Tuning a minibinder against Asp-hemolysin

The surface covered by this 63-residue minibinder was a patch of β-strands and neighboring loops on Asp-hemolysin from Botrytis. It combined small nonpolar side chains with methionines, charged groups and the exposed backbone of the target's C-terminus. All structures and binding effects described here were computed, not measured.

Target sequence: MPGNQLDGYGDWVVLHIINSMMSAQIEIKNVYLKHGKFHEMGNKDAEVSPATVNTYTIAPNTAKDIPSCGRASALYGTEGNVEVWAEGTKICKLFWSDPYSGNNDFQVQDYKMGPDSPYVVAVGDWNRSGGSLGNVHVEIAKKG

Starting binder: MRTARVLVLIRNEDGTVKSLEVIVEDEVVSIDASENRPGAGPYETDNGAIFVEYKNRVYRLER

Predicted complex (target, then binder):
Amino acid sequence: MPGNQLDGYGDWVVLHIINSMMSAQIEIKNVYLKHGKFHEMGNKDAEVSPATVNTYTIAPNTAKDIPSCGRASALYGTEGNVEVWAEGTKICKLFWSDPYSGNNDFQVQDYKMGPDSPYVVAVGDWNRSGGSLGNVHVEIAKKG
Amino acid sequence: MRTARVLVLIRNEDGTVKSLEVIVEDEVVSIDASENRPGAGPYETDNGAIFVEYKNRVYRLER
Repeated sequence: MPGNQLDGYGDWVVLHIINSMMSAQIEIKNVYLKHGKFHEMGNKDAEVSPATVNTYTIAPNTAKDIPSCGRASALYGTEGNVEVWAEGTKICKLFWSDPYSGNNDFQVQDYKMGPDSPYVVAVGDWNRSGGSLGNVHVEIAKKG
Repeated sequence: MRTARVLVLIRNEDGTVKSLEVIVEDEVVSIDASENRPGAGPYETDNGAIFVEYKNRVYRLER
């Protein structure tokens, strides 16, 4: 394709959420997008609303991708959070920030690995340096 | 995904993990379940995977 580069599309993240529980479904809730847009996997031109992402579920032993990127006309990149729920309880909040300029950040919030949580949240590597956060693997497992 | 390779796995009589020796990020690390708070790990999950927390990161154990 001839020289059509959309600056905001270079600031992107894919939350690759892996449900490693044998019987519990993950529900995505309380979706908030401060900057950028969600989109269809593999197609940054196909915008997906936060309301649609807020309906996502992830069946046991499956995974789901939640991609987002900066808007072509805006110099803010993508930043937001989603909550990960199962069995009627909040497991954690996943926060991402991929700004147009500066370092990227990814955090698991509202999660304490301890006796009161029946869940494990494991996060793979992600890119802090400029550019895209990349594909961030987030595995949810149930203690038992 | 962050993984740690298991060198030694010792279990209590009740089947829970007692201690581990693992390779994490090319370092050999010994993990004693009795030194962690209950529920801090190592964690065995409903599908049989074991996870550990090391330096504020969570690793899945592999062979």

Each candidate carried binder mutations made on the working design, meaning the best design so far, and was compared with it.

1. G39A/R60K changed binder Gly39, a loop residue that grazed target Met113 and Gly114, and Arg60, a strand residue salt-bridged to target Glu139. The candidate was predicted to perform better than the starting binder and became the working design. Lys60 kept the bridge and also packed against Glu139, while Ala39 made no lasting contact. Binder Glu53 gained a hydrogen bond to the target Gly114 backbone. Alanine may have stiffened the loop, but neither mutation was tested alone.

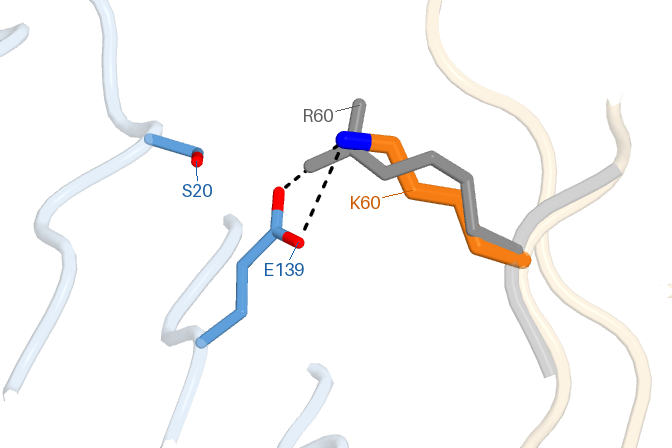
R60K near target Ser20 and Glu139, with the old side chain gray, the new one orange and target residues blue. Each close-up shows one of several predicted models, with close polar atoms joined by dashes; the description keeps to bonds found in a majority of the models.

2. T3I/A39G altered binder loop residues Thr3 and Ala39, neither in regular contact with the target. Built from the working design, this candidate was modelled as neither stronger nor weaker, and was set aside. Ile3 found no partner, Gly39 brushed the target's Met113 to Pro115 loop, and binder Glu53 lost its bond to Gly114. That bond alone apparently counted for little.

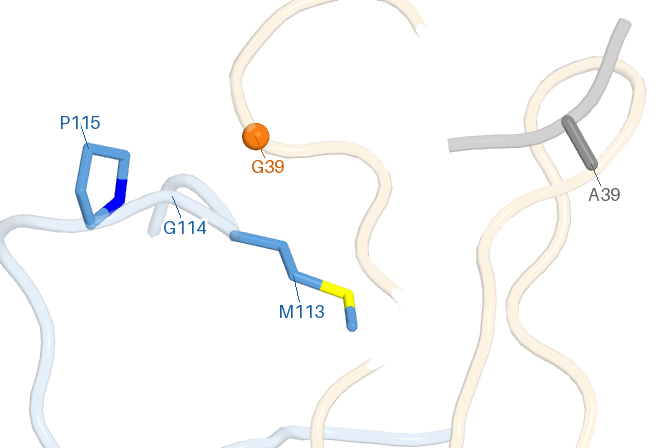
A39G beside target Met113, Gly114 and Pro115, with the old binder superimposed on the new pose.

3. E44D/E53Q replaced two strand glutamates of the binder. Glu44 paired its backbone with that of target Gly144, while Glu53 lay against target Met113 and bonded to Gly114. The predicted effect on affinity was strongly detrimental. No reliable binding pose emerged, so contacts could not show whether shortening one side chain or neutralizing the other was responsible.

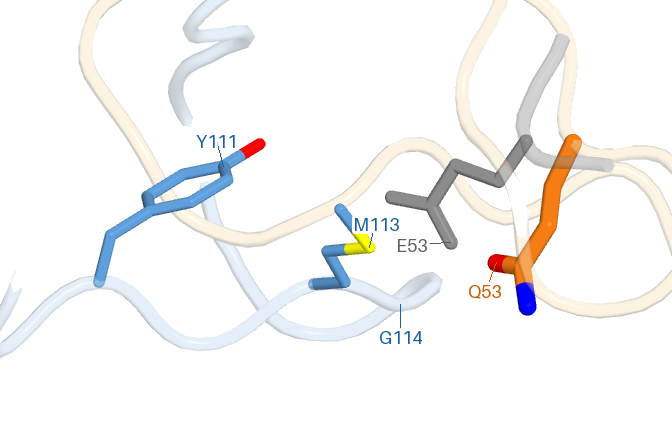
E53Q near target Tyr111, Met113 and Gly114, with the candidate superimposed on the earlier pose.

4. R2K/D46E/K60R preserved charge at each position. Binder Arg2, in a loop, bonded to the target Val123 backbone and paired with Asp125. Binder Asp46, in another loop, touched target Met21 and bonded to the backbones of Met22 and Lys142, while Lys60 paired with target Glu139. In the prediction, the candidate performed far worse than the working design. Both salt bridges survived and Glu46 kept the backbone bonds, but Lys2 lost Val123. Charge alone seemed insufficient, perhaps because reach and hydrogen-bond geometry also mattered.

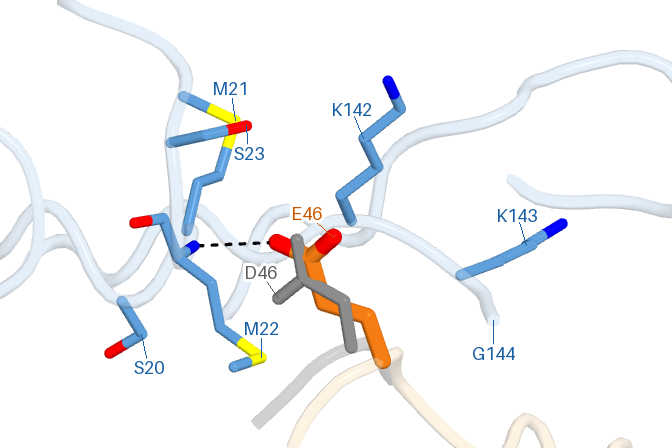
D46E among target Met21, Met22 and Lys142.

5. N47S/N56D changed two binder loop asparagines. Asn47 bonded to the target Ser20 backbone and rested on Met22, while Asn56 only skimmed target Met113. The candidate was expected to bind about as well as the working design and was not adopted. Ser47 still touched Met22 but lost the Ser20 bond, suggesting that this bond was dispensable. Asp56 remained peripheral.

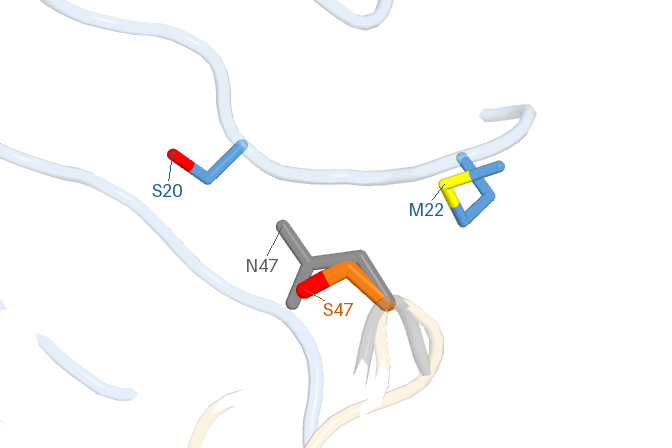
N47S beside target Ser20 and Met22.

6. E44D/F51K shortened binder Glu44, the backbone partner of target Gly144, and replaced Phe51, a strand residue covering target Val120, Ala122, Glu139 and Ala141. The computed effect on affinity was severely detrimental, and the binder could not be placed with confidence. Lysine probably suited this largely nonpolar patch poorly, although E44D, shared with candidate 3, could also have been responsible.

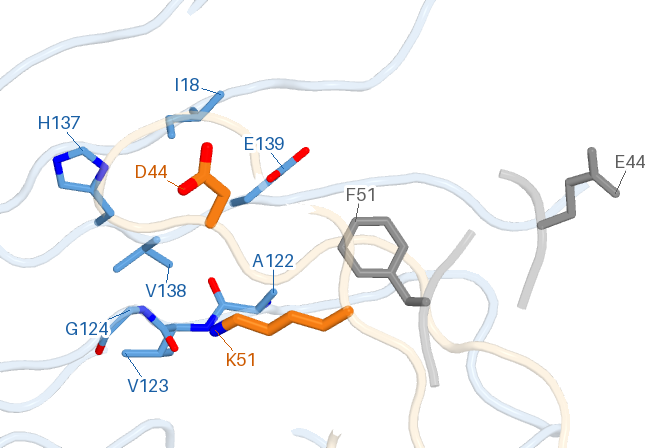
F51K/E44D superimposed on the earlier pose, with target Ala122, His137 and Glu139.

7. Y43F/K60Y removed the hydroxyl from binder Tyr43, a strand residue lying against target Gly114, Pro115 and Lys143, and replaced Lys60, the partner of target Glu139. The candidate was predicted to perform far worse than the working design. Phe43 retained only Pro115. Tyr60 touched target Ala122 and hydrogen-bonded to Glu139, while binder Phe51 lost contact with both. The missing salt bridge and the rearranged packing were both plausible causes.

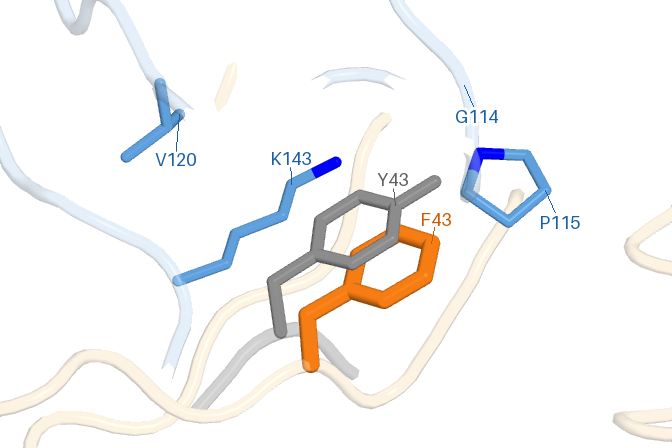
Y43F among target Gly114, Pro115, Val120 and Lys143.

8. A33K/P42F/K60R changed binder Ala33 in a loop and Pro42 in a strand, neither with a stable target contact, along with Lys60 opposite target Glu139. This candidate was modelled as the stronger binder and became the working design. Arg60 kept the bridge, and Lys33 and Phe42 stayed off the interface. Binder Pro38 now packed against target Gly114, and Glu53 gained a hydrogen bond to target Tyr111. The benefit may have been indirect, since both lysine and arginine at position 60 had now appeared in improved candidates.

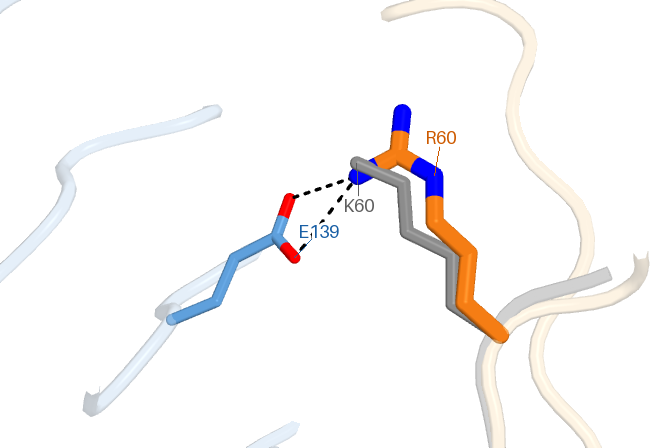
K60R opposite target Glu139.

9. R2E/R37N/R60E replaced three binder arginines. Arg2 and Arg60 formed salt bridges with target Asp125 and Glu139, while loop residue Arg37 grazed target Gly114 and Pro115. The expected effect on affinity was strongly detrimental, with no dependable pose. Placing glutamates opposite the target's acids probably turned attraction into repulsion.

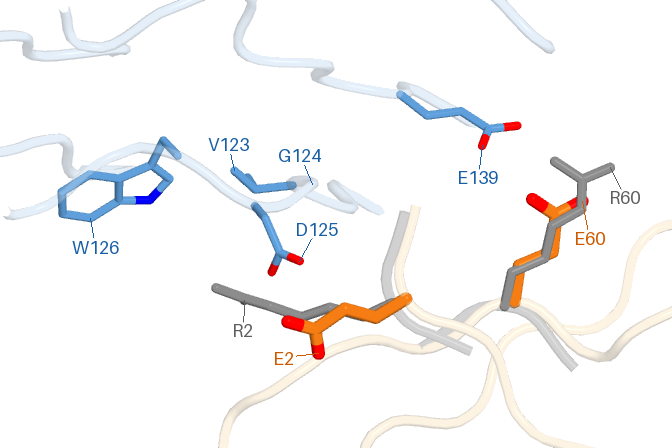
R2E/R60E with target Val123, Asp125 and Glu139.

10. V6P/F51Y changed binder Val6, a strand residue without a regular target contact, and added a hydroxyl to Phe51, over target Val120, Ala122, Glu139 and Ala141. The candidate was predicted to perform better than the working design and replaced it. Tyr51 gave up Ala122 but kept the other contacts and hydrogen-bonded to Glu139. Target Lys143 gained packing from binder Thr45 and a salt bridge from Glu53. Tyrosine plausibly suited a nonpolar patch with an acidic rim, though Pro6, still off the interface, may have contributed.

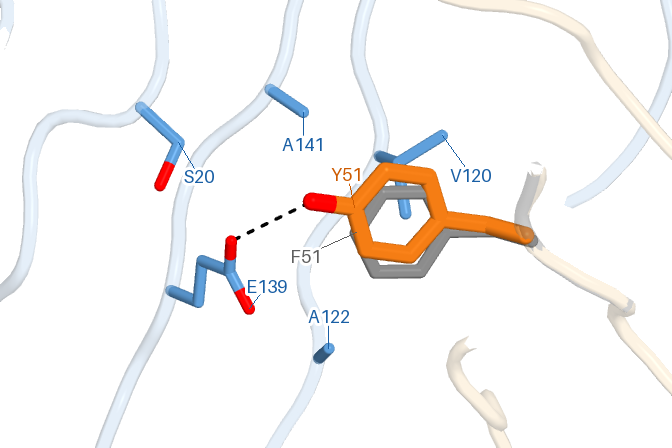
F51Y with target Val120, Ala122, Glu139 and Ala141.

11. Y43R/E53L replaced binder Tyr43, against target Gly114, Pro115 and Lys143, and Glu53, which engaged target Tyr111, Met113, Gly114 and Lys143. The result was computed to be a much weaker binder than the working design. Arg43 bonded to the Gly114 backbone but brought positive charge close to Lys143, and Leu53 kept only Met113. Exchanging an acidic partner of Lys143 for a basic neighbor was probably costly.

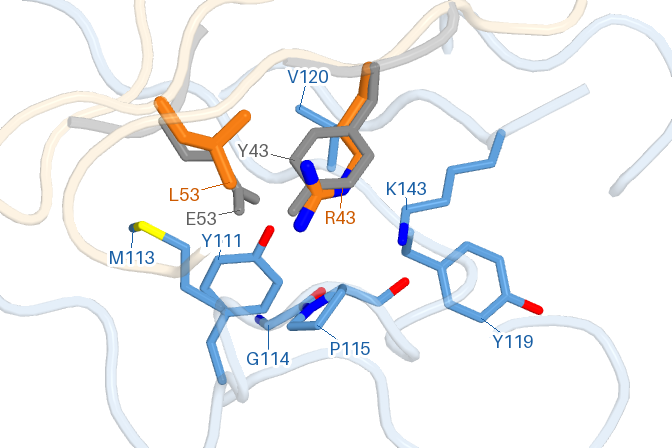
Y43R/E53L among target Tyr111, Met113, Gly114 and Lys143.

12. E44K/D46N/R60V changed binder Glu44, paired with target Gly144; Asp46, against target Met21, Met22 and Lys142; and Arg60, bridged to target Glu139. The predicted effect on affinity was highly detrimental. The backbone pairing with Gly144 and Lys142 persisted, but Asn46 lost both methionines and Val60 scarcely reached Glu139. Backbone pairing apparently could not compensate for the altered side chains.

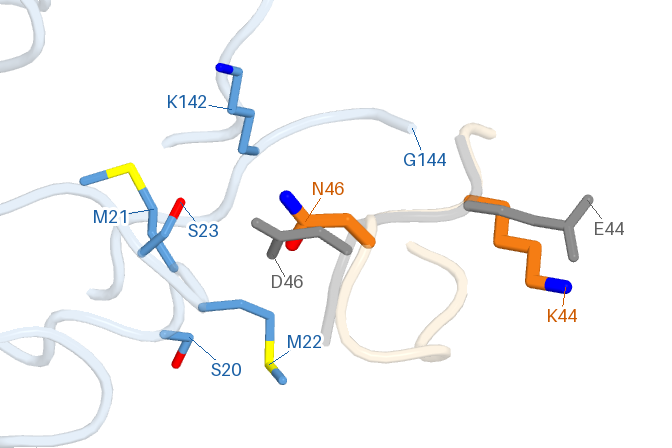
D46N/E44K with target Met21, Met22, Lys142 and Gly144.

13. D46S/N47L altered the binder loop where Asp46 and Asn47 together held the target's Ser20 to Met22 stretch and Lys142. In the model, the candidate performed far worse than the working design. Ser46 made only glancing contacts, and Leu47 touched Met22 without bonding to Ser20. Because candidate 5 had tolerated losing that bond, the loss of Asp46 was the likelier cause, although leucine could have added to the damage.

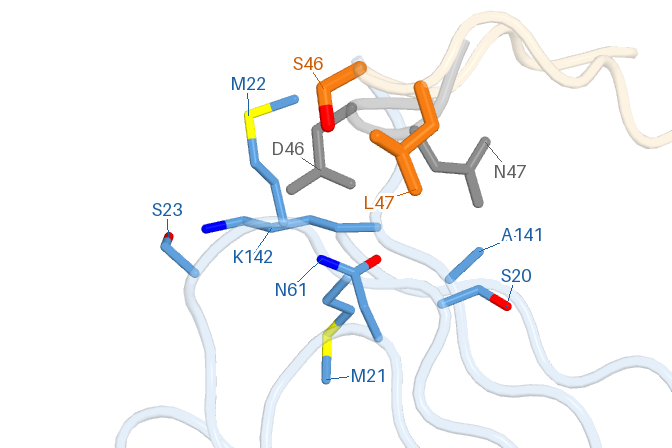
D46S/N47L beside target Ser20, Met21, Met22 and Lys142.

14. Y43A/E44Y removed the binder Tyr43 ring from target Gly114, Pro115 and Lys143, and put a ring in place of Glu44, opposite target Gly144. This candidate was predicted to be the weaker binder by far, and its pose was uncertain. Alanine probably could not fill the space left by tyrosine, and since adjacent strand side chains point opposite ways, Tyr44 was unlikely to substitute.

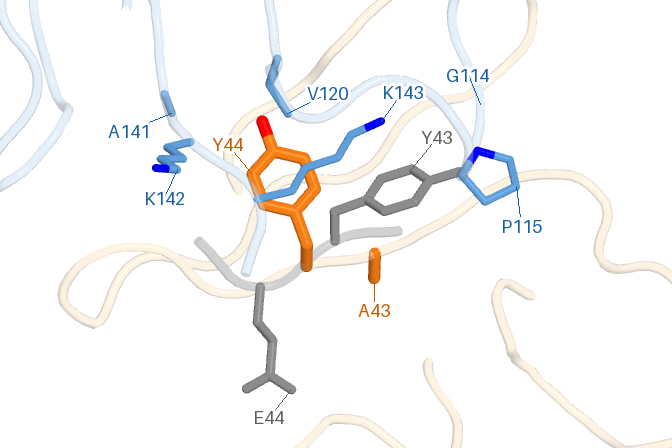
Y43A/E44Y superimposed on the earlier pose, near target Gly114, Pro115 and Lys143.

15. P38L/E53M changed binder Pro38, a loop residue resting on target Gly114, and Glu53, which touched target Met113 and made polar links to Tyr111, Gly114 and Lys143. The computed effect on affinity was strongly detrimental. Both new side chains contacted only Met113, suggesting that nonpolar packing was a poor replacement for the glutamate's network.

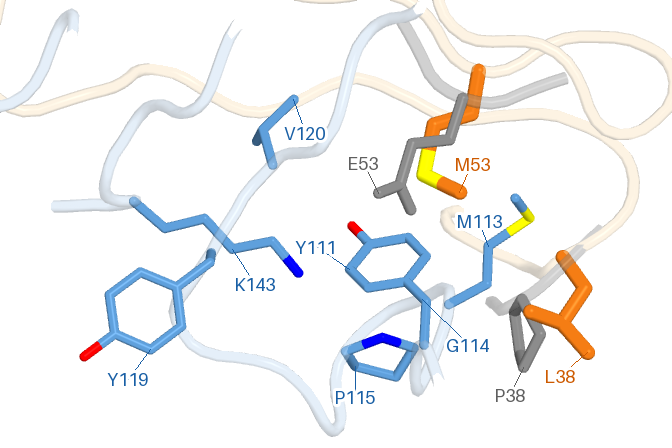
E53M/P38L with target Tyr111, Met113, Gly114 and Lys143.

16. D46E/R60K lengthened binder Asp46, against target Met21, Met22 and Lys142, and exchanged Arg60, opposite target Glu139. The candidate was predicted to perform worse than the working design. Glu46 kept the backbone bonds and Lys60 the salt bridge, while binder Thr45 lost target Lys143 and Tyr51 gained target Ala122. These small shifts did not clearly explain the decline.

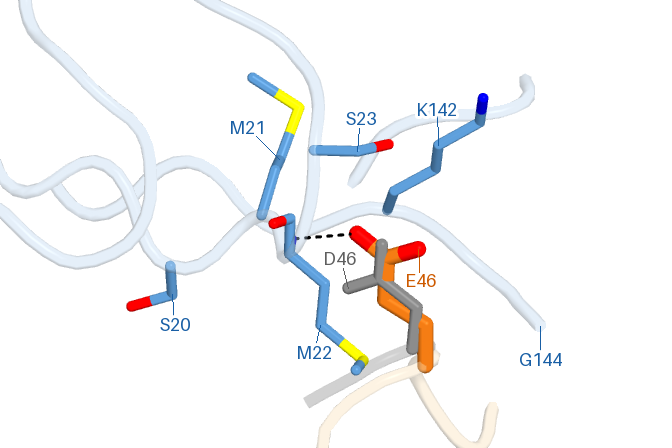
D46E near target Met21, Met22, Lys142 and Gly144.

The best design overall was candidate 10, which carried V6P/A33K/G39A/P42F/F51Y relative to the start, position 60 having returned to arginine. It was predicted to bind far better than the starting binder, with a confidently modelled interface.

Final binder: MRTARPLVLIRNEDGTVKSLEVIVEDEVVSIDKSENRPAAGFYETDNGAIYVEYKNRVYRLER

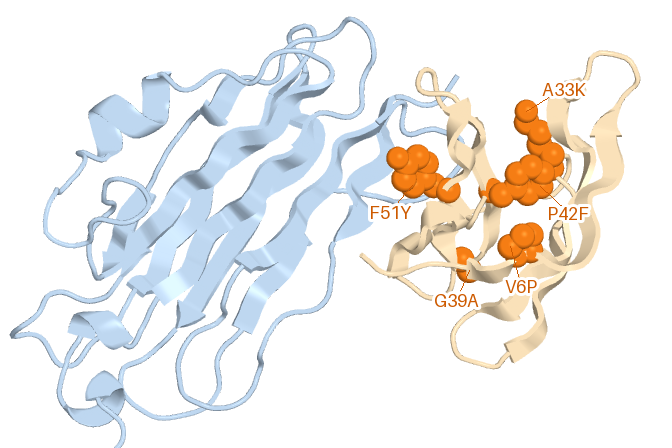
The final complex, with the target pale blue, the binder pale orange and side chains that differ from the start as orange spheres.

The predictions favored a binder that paired its backbone with target Lys142 and Gly144, using a short aspartate at position 46 beside target Met21 and Met22 and retaining glutamate at 44. They favored tyrosine at binder position 43, against target Pro115 and Lys143, and at 51, covering target Val120 and Ala141 while bonding to Glu139. Charges were best matched by binder Glu53 facing target Lys143, Arg2 facing target Asp125, and arginine or lysine at 60 facing target Glu139. Binder position 47 appeared to tolerate serine.

The predictions disfavored like charges across the interface, loss of either aromatic ring, nonpolar replacements for Glu53, and every substitution tried at 44 or 46, even conservative ones. Because mutations always came in groups, each of these preferences remained an inference.